The target is a cupin domain-containing protein from Pseudomonas, possibly just one domain of it.

Target sequence: MSGLTFFKLSDPGIGETGAPAADRLVEGAPTWTTWQLDQQSDRNVATGIWEVTPGAYRSVKGTTWEYCHILSGVSELIEDGQLPRRIQAGDSFVMKPGFTGVWKVLETTRKVWVTVEQQE

Starting antibody Fv, with each chain numbered sequentially: VH: QVQLVESGGGSVQPGRSLRLSCEASGFKFSEDSMHWVRQPPGKGLEWVSSISSDATVKAYADSVKGRFTISRDNARNSLYLQMNSLRLEDTAFYYCAKAKNGGDHPGLYFAYWGQGTLVTVSS VL: QSVLTQPPSASGTPGQRVTISCSGSSSITGYGTVYWYQQLPGTAPKLLIYRIDYRSSGVPDRFSGSRSGTSASLAISGLRSEDEADYYCAARVNVYINVQVFGTGTKVTVL

Modelled complex:
Amino acid sequence: MSGLTFFKLSDPGIGETGAPAADRLVEGAPTWTTWQLDQQSDRNVATGIWEVTPGAYRSVKGTTWEYCHILSGVSELIEDGQLPRRIQAGDSFVMKPGFTGVWKVLETTRKVWVTVEQQE
Amino acid sequence: QVQLVESGGGSVQPGRSLRLSCEASGFKFSEDSMHWVRQPPGKGLEWVSSISSDATVKAYADSVKGRFTISRDNARNSLYLQMNSLRLEDTAFYYCAKAKNGGDHPGLYFAYWGQGTLVTVSS
Amino acid sequence: QSVLTQPPSASGTPGQRVTISCSGSSSITGYGTVYWYQQLPGTAPKLLIYRIDYRSSGVPDRFSGSRSGTSASLAISGLRSEDEADYYCAARVNVYINVQVFGTGTKVTVL
């Protein structure tokens, strides 16, 4: 078994299509595609690519720690009670467990992500 | 840890009603959608109903539409299934289930299941 | 009627490889993912595989998933007596309202 997994960031293959649940939809009709490209199941770590179309939805991290690197597009992150933060290609950030806010997609946004699920 | 415990099953005659409950613990119930899945004895799994975290969106299988009502009480961490006009084919184990918390990348896969409660409809 | 079709049974001797297919219309499987559940006798289902080929925590690596076209497969290599169970695939039929459909189920017997 190889110790390496390589991503083709511009052509990641077939992904899983999704959309915000109705109680999380804020504006428009955004849809997304998730490519989970690697996982360490026993360590609750996953990584891949995600892409979302214009609109806005409530983002709730729960027990998930997520590193994001934006590959393309423009969005705003609006943490509850805070001013909007613009994010675009080249930006990196962490969404910590317990985060709640709105992800507003201004231009179709694609990211590389790493999630770690906290255990109780 | 996540626990889901169903109750309210029993034996009833066709045309009667039952109300199932699912008591939840070990997670933030008010932030998750919840689901009912049933299994007739010796047969396969059938999705029955789902409810969004704030109860504003509800979905039902065609076989139960108009007869079953899903509801929840977020203050009590409880999920309910009101089953009216019961039929012989509603005889099944009824499970409540939830997905794993996935943030912005949710899949609809039931990572946590209760142990089930049996509903028997017979004359 | 949304249906994911599985063979009703599959069997093998200890150590063999057993493969279970799951097929449906492109509108069911076209959302890119299929999930697999194991149900041991007298117990609730347990998630084995999500997103086609990712194992749930604690699932041995002798269980594997794959996809070809609108068909998905579960393979059990190194078959063991404790693998005797019912196996169900599942898929999402609508991304907006999170409606799920289960496959018809496959009983795996270890000879």

All structures and effects on binding described here are computer predictions, not laboratory measurements.

Q: What happens with heavy-chain S53→K + D54→N + H105→V?

A: Predicted binding is weaker than for the starting design, which is our reference. There, S53 and D54 in CDR-H2 hydrogen-bond to target D23, while H105 in CDR-H3 lies against target W50 and W113 and hydrogen-bonds to target E66. Valine cannot form that bond, but the variant has no reliable modelled position on the target, and no single mutation can be blamed.

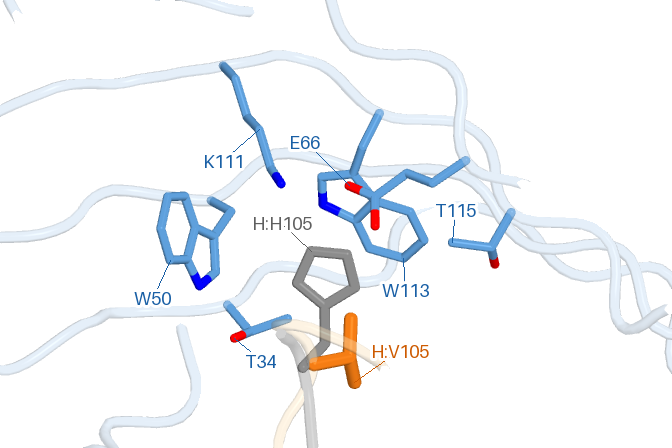
Heavy-chain H105→V near target W50, E66 and W113, with the old side chain gray, the new one orange and target residues blue. Here and below, any dashes link polar atoms that lie close in one sampled model; the description keeps to bonds found in a majority of the models.

Q: What does heavy-chain D104→L do?

A: It is predicted to weaken binding. This CDR-H3 aspartate rests against target W50 and Y57, hydrogen-bonds to Y57 and S59, and forms salt bridges with K61 and K111. The variant's placement is uncertain, but leucine would probably leave those polar partners unsatisfied.

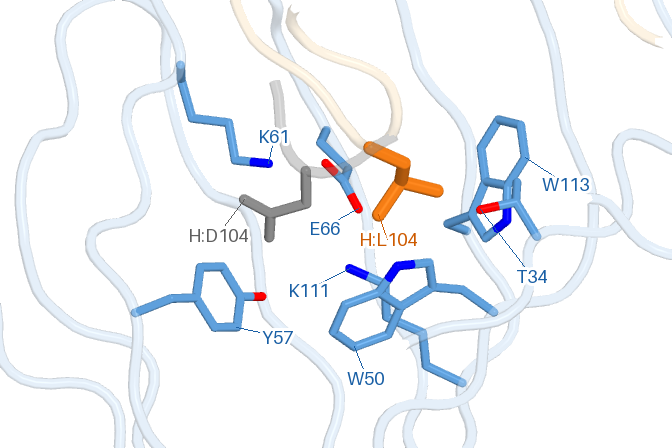
Heavy-chain D104→L among target W50, Y57, K61 and K111.

Q: How about a polar side chain there, heavy-chain D104→S?

A: This also scores below the reference, again without a dependable binding geometry. Serine can hydrogen-bond, but it is shorter and uncharged. Both results suggest that the site favors a carboxylate, despite the like charge of target E66 nearby.

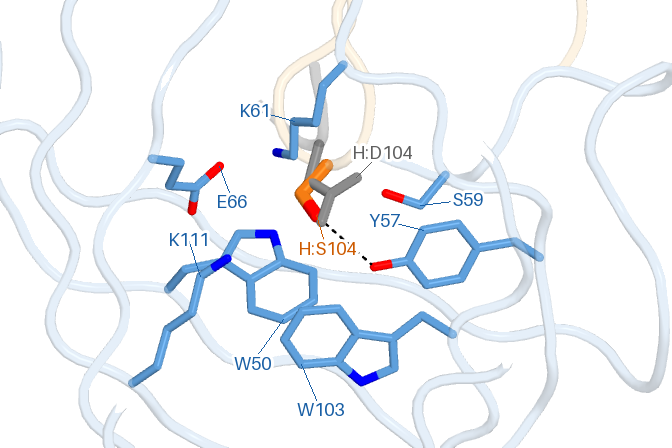
Heavy-chain D104→S beside target Y57, S59, K61 and K111.

Q: What is the effect of light-chain Y50→N, in the framework?

A: Predicted binding is weaker. The tyrosine both leans on target Q39 and hydrogen-bonds to it. Asparagine may lack the reach to do the same, though the model cannot place this variant with confidence.

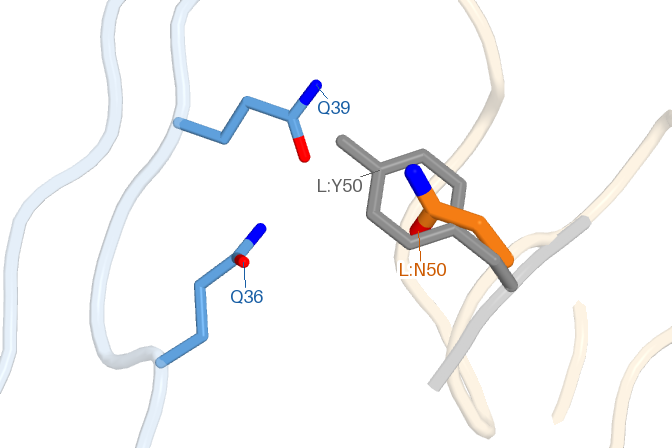
Light-chain Y50→N near target Q36 and Q39, with the variant laid onto the earlier design's pose.

Q: And light-chain Y54→F, in CDR-L2?

A: The mutation is predicted to strengthen binding, and this variant becomes the reference. Tyrosine contacts target Q36 and Q39 and hydrogen-bonds to the Q36 backbone. Phenylalanine gives up that bond but lies along the strand from Q36 through L37 and D38 to Q39. The broader contact appears to be worth more than the hydroxyl.

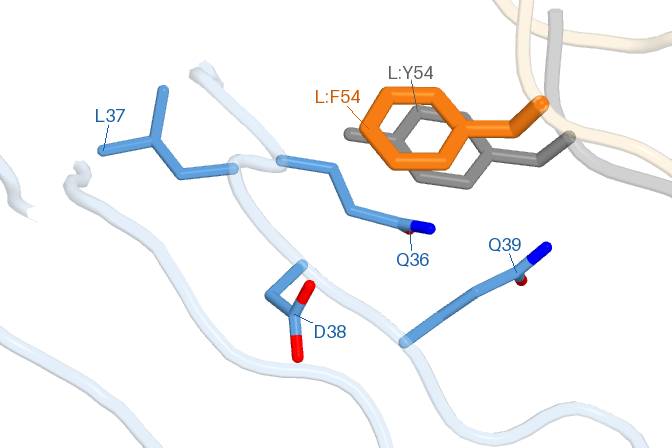
Light-chain Y54→F beside target Q36, L37, D38 and Q39.

Q: What comes of heavy-chain S53→A + N101→S + light-chain T33→A?

A: The variant scores about level with the reference, which stays. Heavy-chain A53 loses the serine's hydrogen bond to target D23, while S101 gains one to target E120, where the asparagine only brushed the surface. Light-chain A33 contacts target E16 as threonine did. Loss and gain may cancel, or each may matter little.

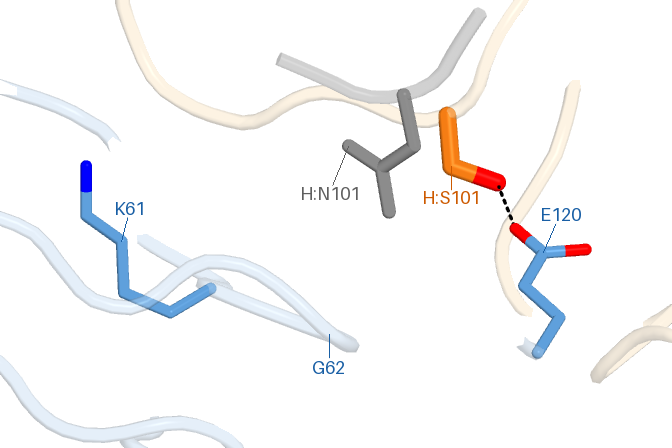
Heavy-chain N101→S with target K61, G62 and E120.

Q: How does light-chain F54→L compare?

A: It scores below the reference. Leucine still meets target Q36 and Q39 but loses L37 and D38. Hydrophobicity alone seems insufficient: of the residues tried here, only phenylalanine covers the whole stretch.

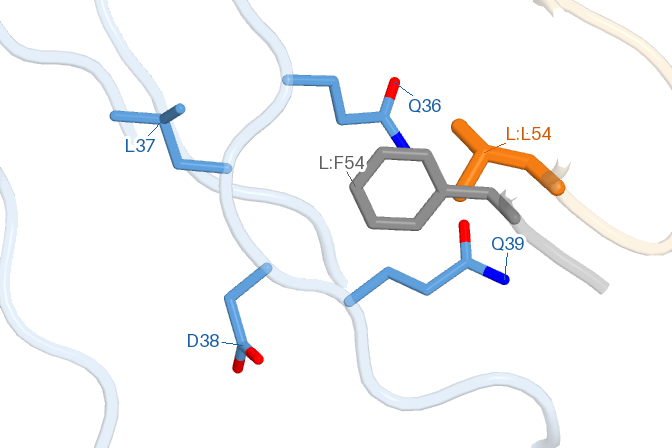
Light-chain F54→L along target Q36 to Q39.

Q: What about heavy-chain G26→S, in CDR-H1?

A: Predicted binding is essentially unchanged, and the mutation is not kept. Glycine has no consistent contact, and serine only grazes target E120, as suits a position at the margin of the interface.

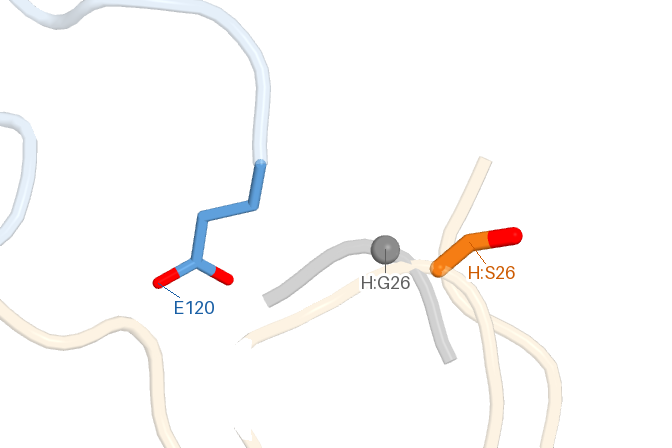
Heavy-chain G26→S near target E120.

Q: What does a larger ring do in CDR-L1, with light-chain Y31→W?

A: It is predicted to weaken binding. Y31 makes a backbone-to-backbone hydrogen bond with target T17, whereas tryptophan only skims G15, E16 and T17. Its bulk may keep the loop from settling against the target.

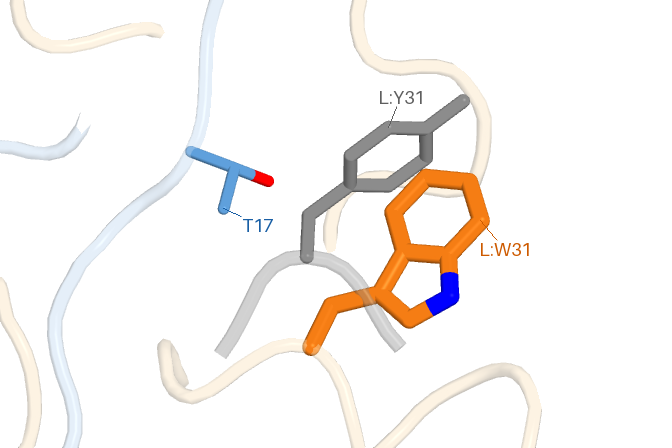
Light-chain Y31→W beside target T17.

Q: What follows from heavy-chain S53→K + H105→M + light-chain F54→Y?

A: Predicted binding is far weaker, with no trustworthy placement of the antibody. In the reference, heavy-chain S53 hydrogen-bonds to target D23, and H105 to target E66 and K111, bonds that methionine is poorly equipped to replace. The light-chain mutation also undoes the earlier gain. How the loss divides among them is unknown.

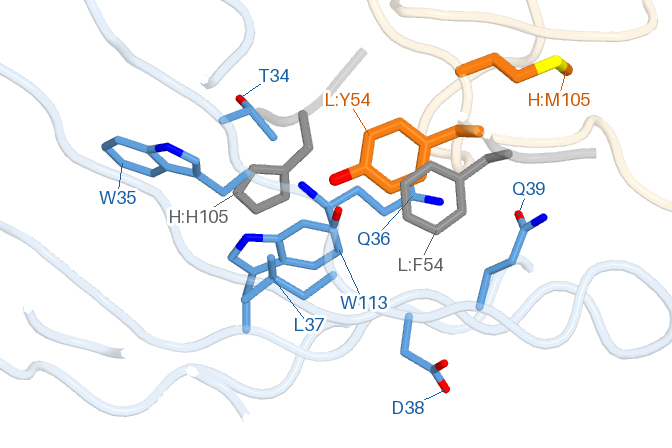
Light-chain F54→Y and heavy-chain H105→M near target T34, Q36 to Q39 and W113, with the variant laid onto the earlier design's pose.

Q: How does heavy-chain K100→N + light-chain G32→L + Y96→W fare?

A: It scores below the reference. Beforehand, heavy-chain K100 rests on target E117, light-chain G32 lies lightly against target I14 and G15, and Y96 contacts target A19. The larger light-chain residues might crowd the surface, but the modelled arrangement is too uncertain to tell.

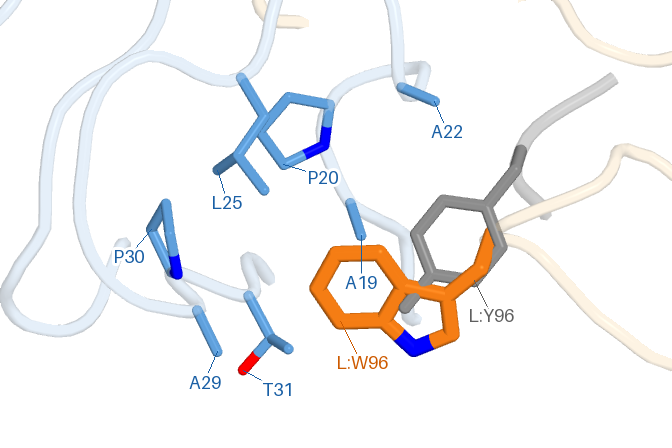
Light-chain Y96→W near target A19, A22, L25 and P30.

Q: What happens with light-chain G32→K alone?

A: Predicted binding is weaker. Lysine makes only glancing contact with target I14, and neighboring light-chain Y31 loses its backbone bond to target T17. A long side chain here probably disturbs how CDR-L1 sits.

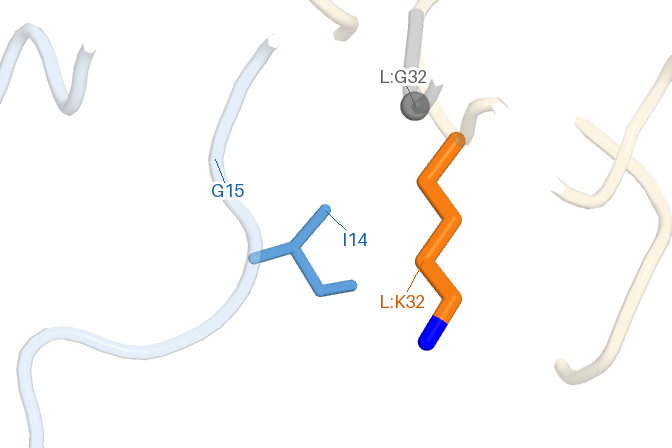
Light-chain G32→K beside target I14 and G15.

Q: What is the result of light-chain Y31→T + T33→A + R92→P?

A: The variant scores above the reference and replaces it. T31 loses the backbone bond to target T17, and P92 in CDR-L3 gives up arginine's salt bridge to target E16 and its bond to the T17 backbone. A33 still touches E16, and light-chain G32 gains a backbone-to-backbone hydrogen bond with target G15. A repositioned CDR-L1 may outweigh the losses, but the credit belongs to the combination.

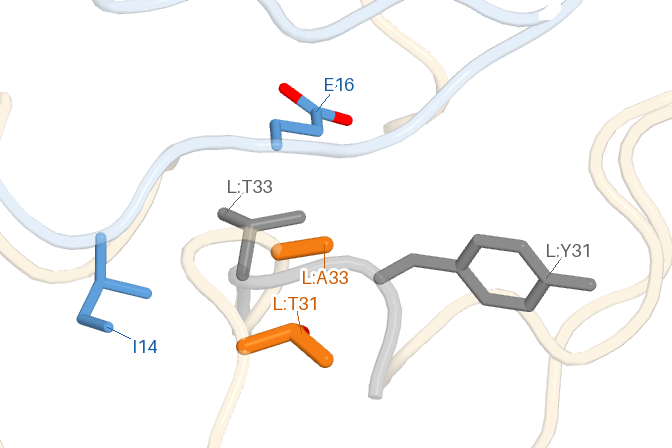
Light-chain Y31→T + T33→A near target I14 and E16, with the old binder laid onto the new pose.

Q: What does an added methyl group do, with heavy-chain S52→T?

A: Predicted binding is stronger, making this the reference. Serine has no lasting contact in the preceding design, while threonine presses against target D23, plausibly filling a small gap. Elsewhere, heavy-chain H105 gains packing with target E66 and light-chain R51 with target E16 and Q36, although heavy-chain D104 loses its salt bridge to target K61.

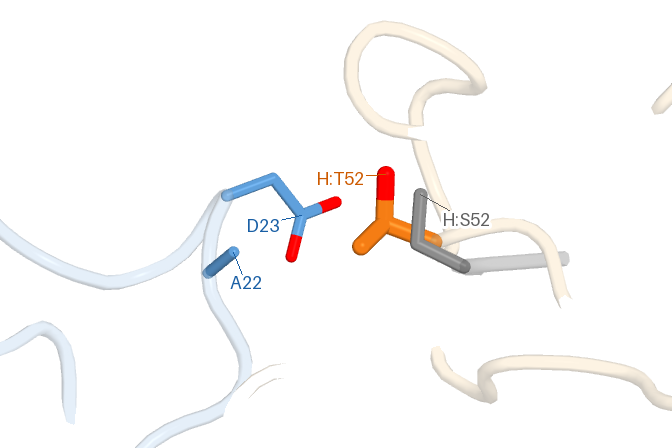
Heavy-chain S52→T beside target A22 and D23.

Q: And heavy-chain Y109→R, in CDR-H3?

A: This scores far below the reference. Neither residue steadily touches the target, so direct contacts do not explain it. Light-chain R51 does lose its packing with target E16 and Q36, hinting that the tyrosine supports the binding surface from within the antibody.

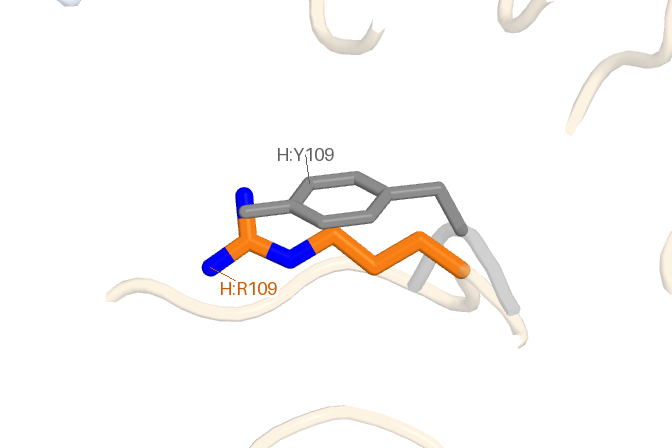
Heavy-chain Y109→R, with no target residue close enough to be drawn.

Q: What about a positive charge in CDR-H2, heavy-chain T56→K?

A: It is predicted to weaken binding. Threonine just reaches target D23, and lysine forms no stable contact despite the opposite charge. Heavy-chain H105, light-chain R51 and light-chain Y96 each lose some packing, suggesting a small shift across the interface.

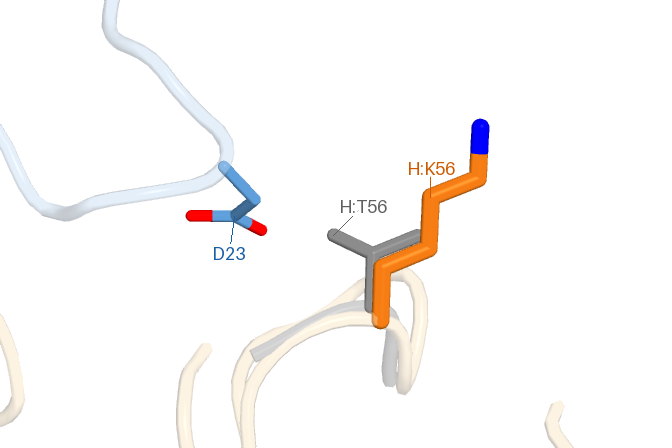
Heavy-chain T56→K near target D23.

Q: What does light-chain T31→S change?

A: Predicted binding stays about the same, and threonine is retained. Serine restores the backbone bond to target T17, which threonine only brushes, so that bond alone does not seem decisive.

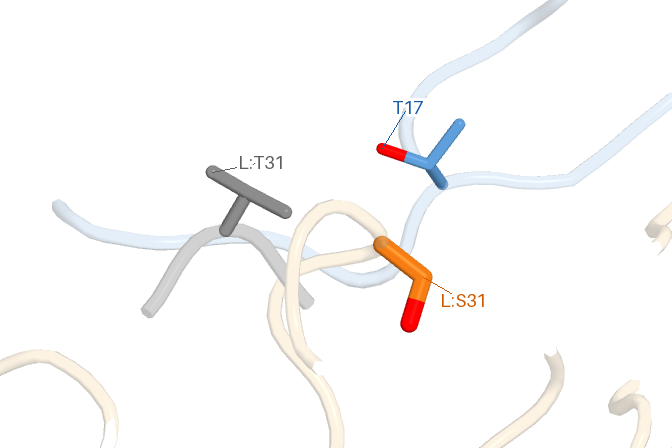
Light-chain T31→S beside target T17, with the old binder laid onto the new pose.

The best design carries heavy-chain S52→T and light-chain Y31→T + T33→A + Y54→F + R92→P. It scores far above the start, and its modelled interface is moderately confident.

Final sequence: VH: QVQLVESGGGSVQPGRSLRLSCEASGFKFSEDSMHWVRQPPGKGLEWVSSITSDATVKAYADSVKGRFTISRDNARNSLYLQMNSLRLEDTAFYYCAKAKNGGDHPGLYFAYWGQGTLVTVSS VL: QSVLTQPPSASGTPGQRVTISCSGSSSITGTGAVYWYQQLPGTAPKLLIYRIDFRSSGVPDRFSGSRSGTSASLAISGLRSEDEADYYCAAPVNVYINVQVFGTGTKVTVL

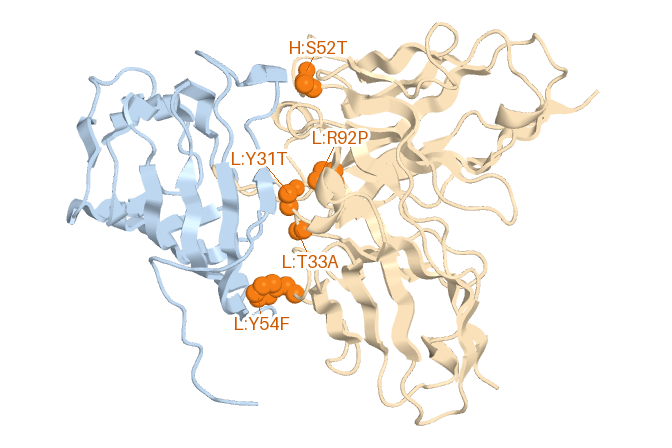
The final complex, with the target pale blue, the binder pale orange and side chains that differ from the start as orange spheres.

So what does this target want? The predictions favor an aspartate at heavy-chain 104, facing target Y57, S59 and K111. Beside it, histidine at 105 lies against target W50 and W113 and bonds to E66, though it is never mutated alone. Around target D23, they favor threonine at heavy-chain 52, with S53 and D54 supplying hydrogen bonds.

Along target Q36 to Q39, the preferred light-chain residues are phenylalanine at 54 and tyrosine at 50. Target E16 is met by light-chain Y35 and R51, while Y96 covers target A19, A22 and L25. Near target I14 to T17, the predictions favor a compact CDR-L1, with threonine or serine at 31, glycine at 32 and alanine at 33, together with proline at light-chain 92.

They disfavor uncharged replacements at heavy-chain 104, tryptophan at light-chain 31, lysine at light-chain 32 or heavy-chain 56, and above all arginine in place of heavy-chain Y109, even though that tyrosine makes no steady contact with the target.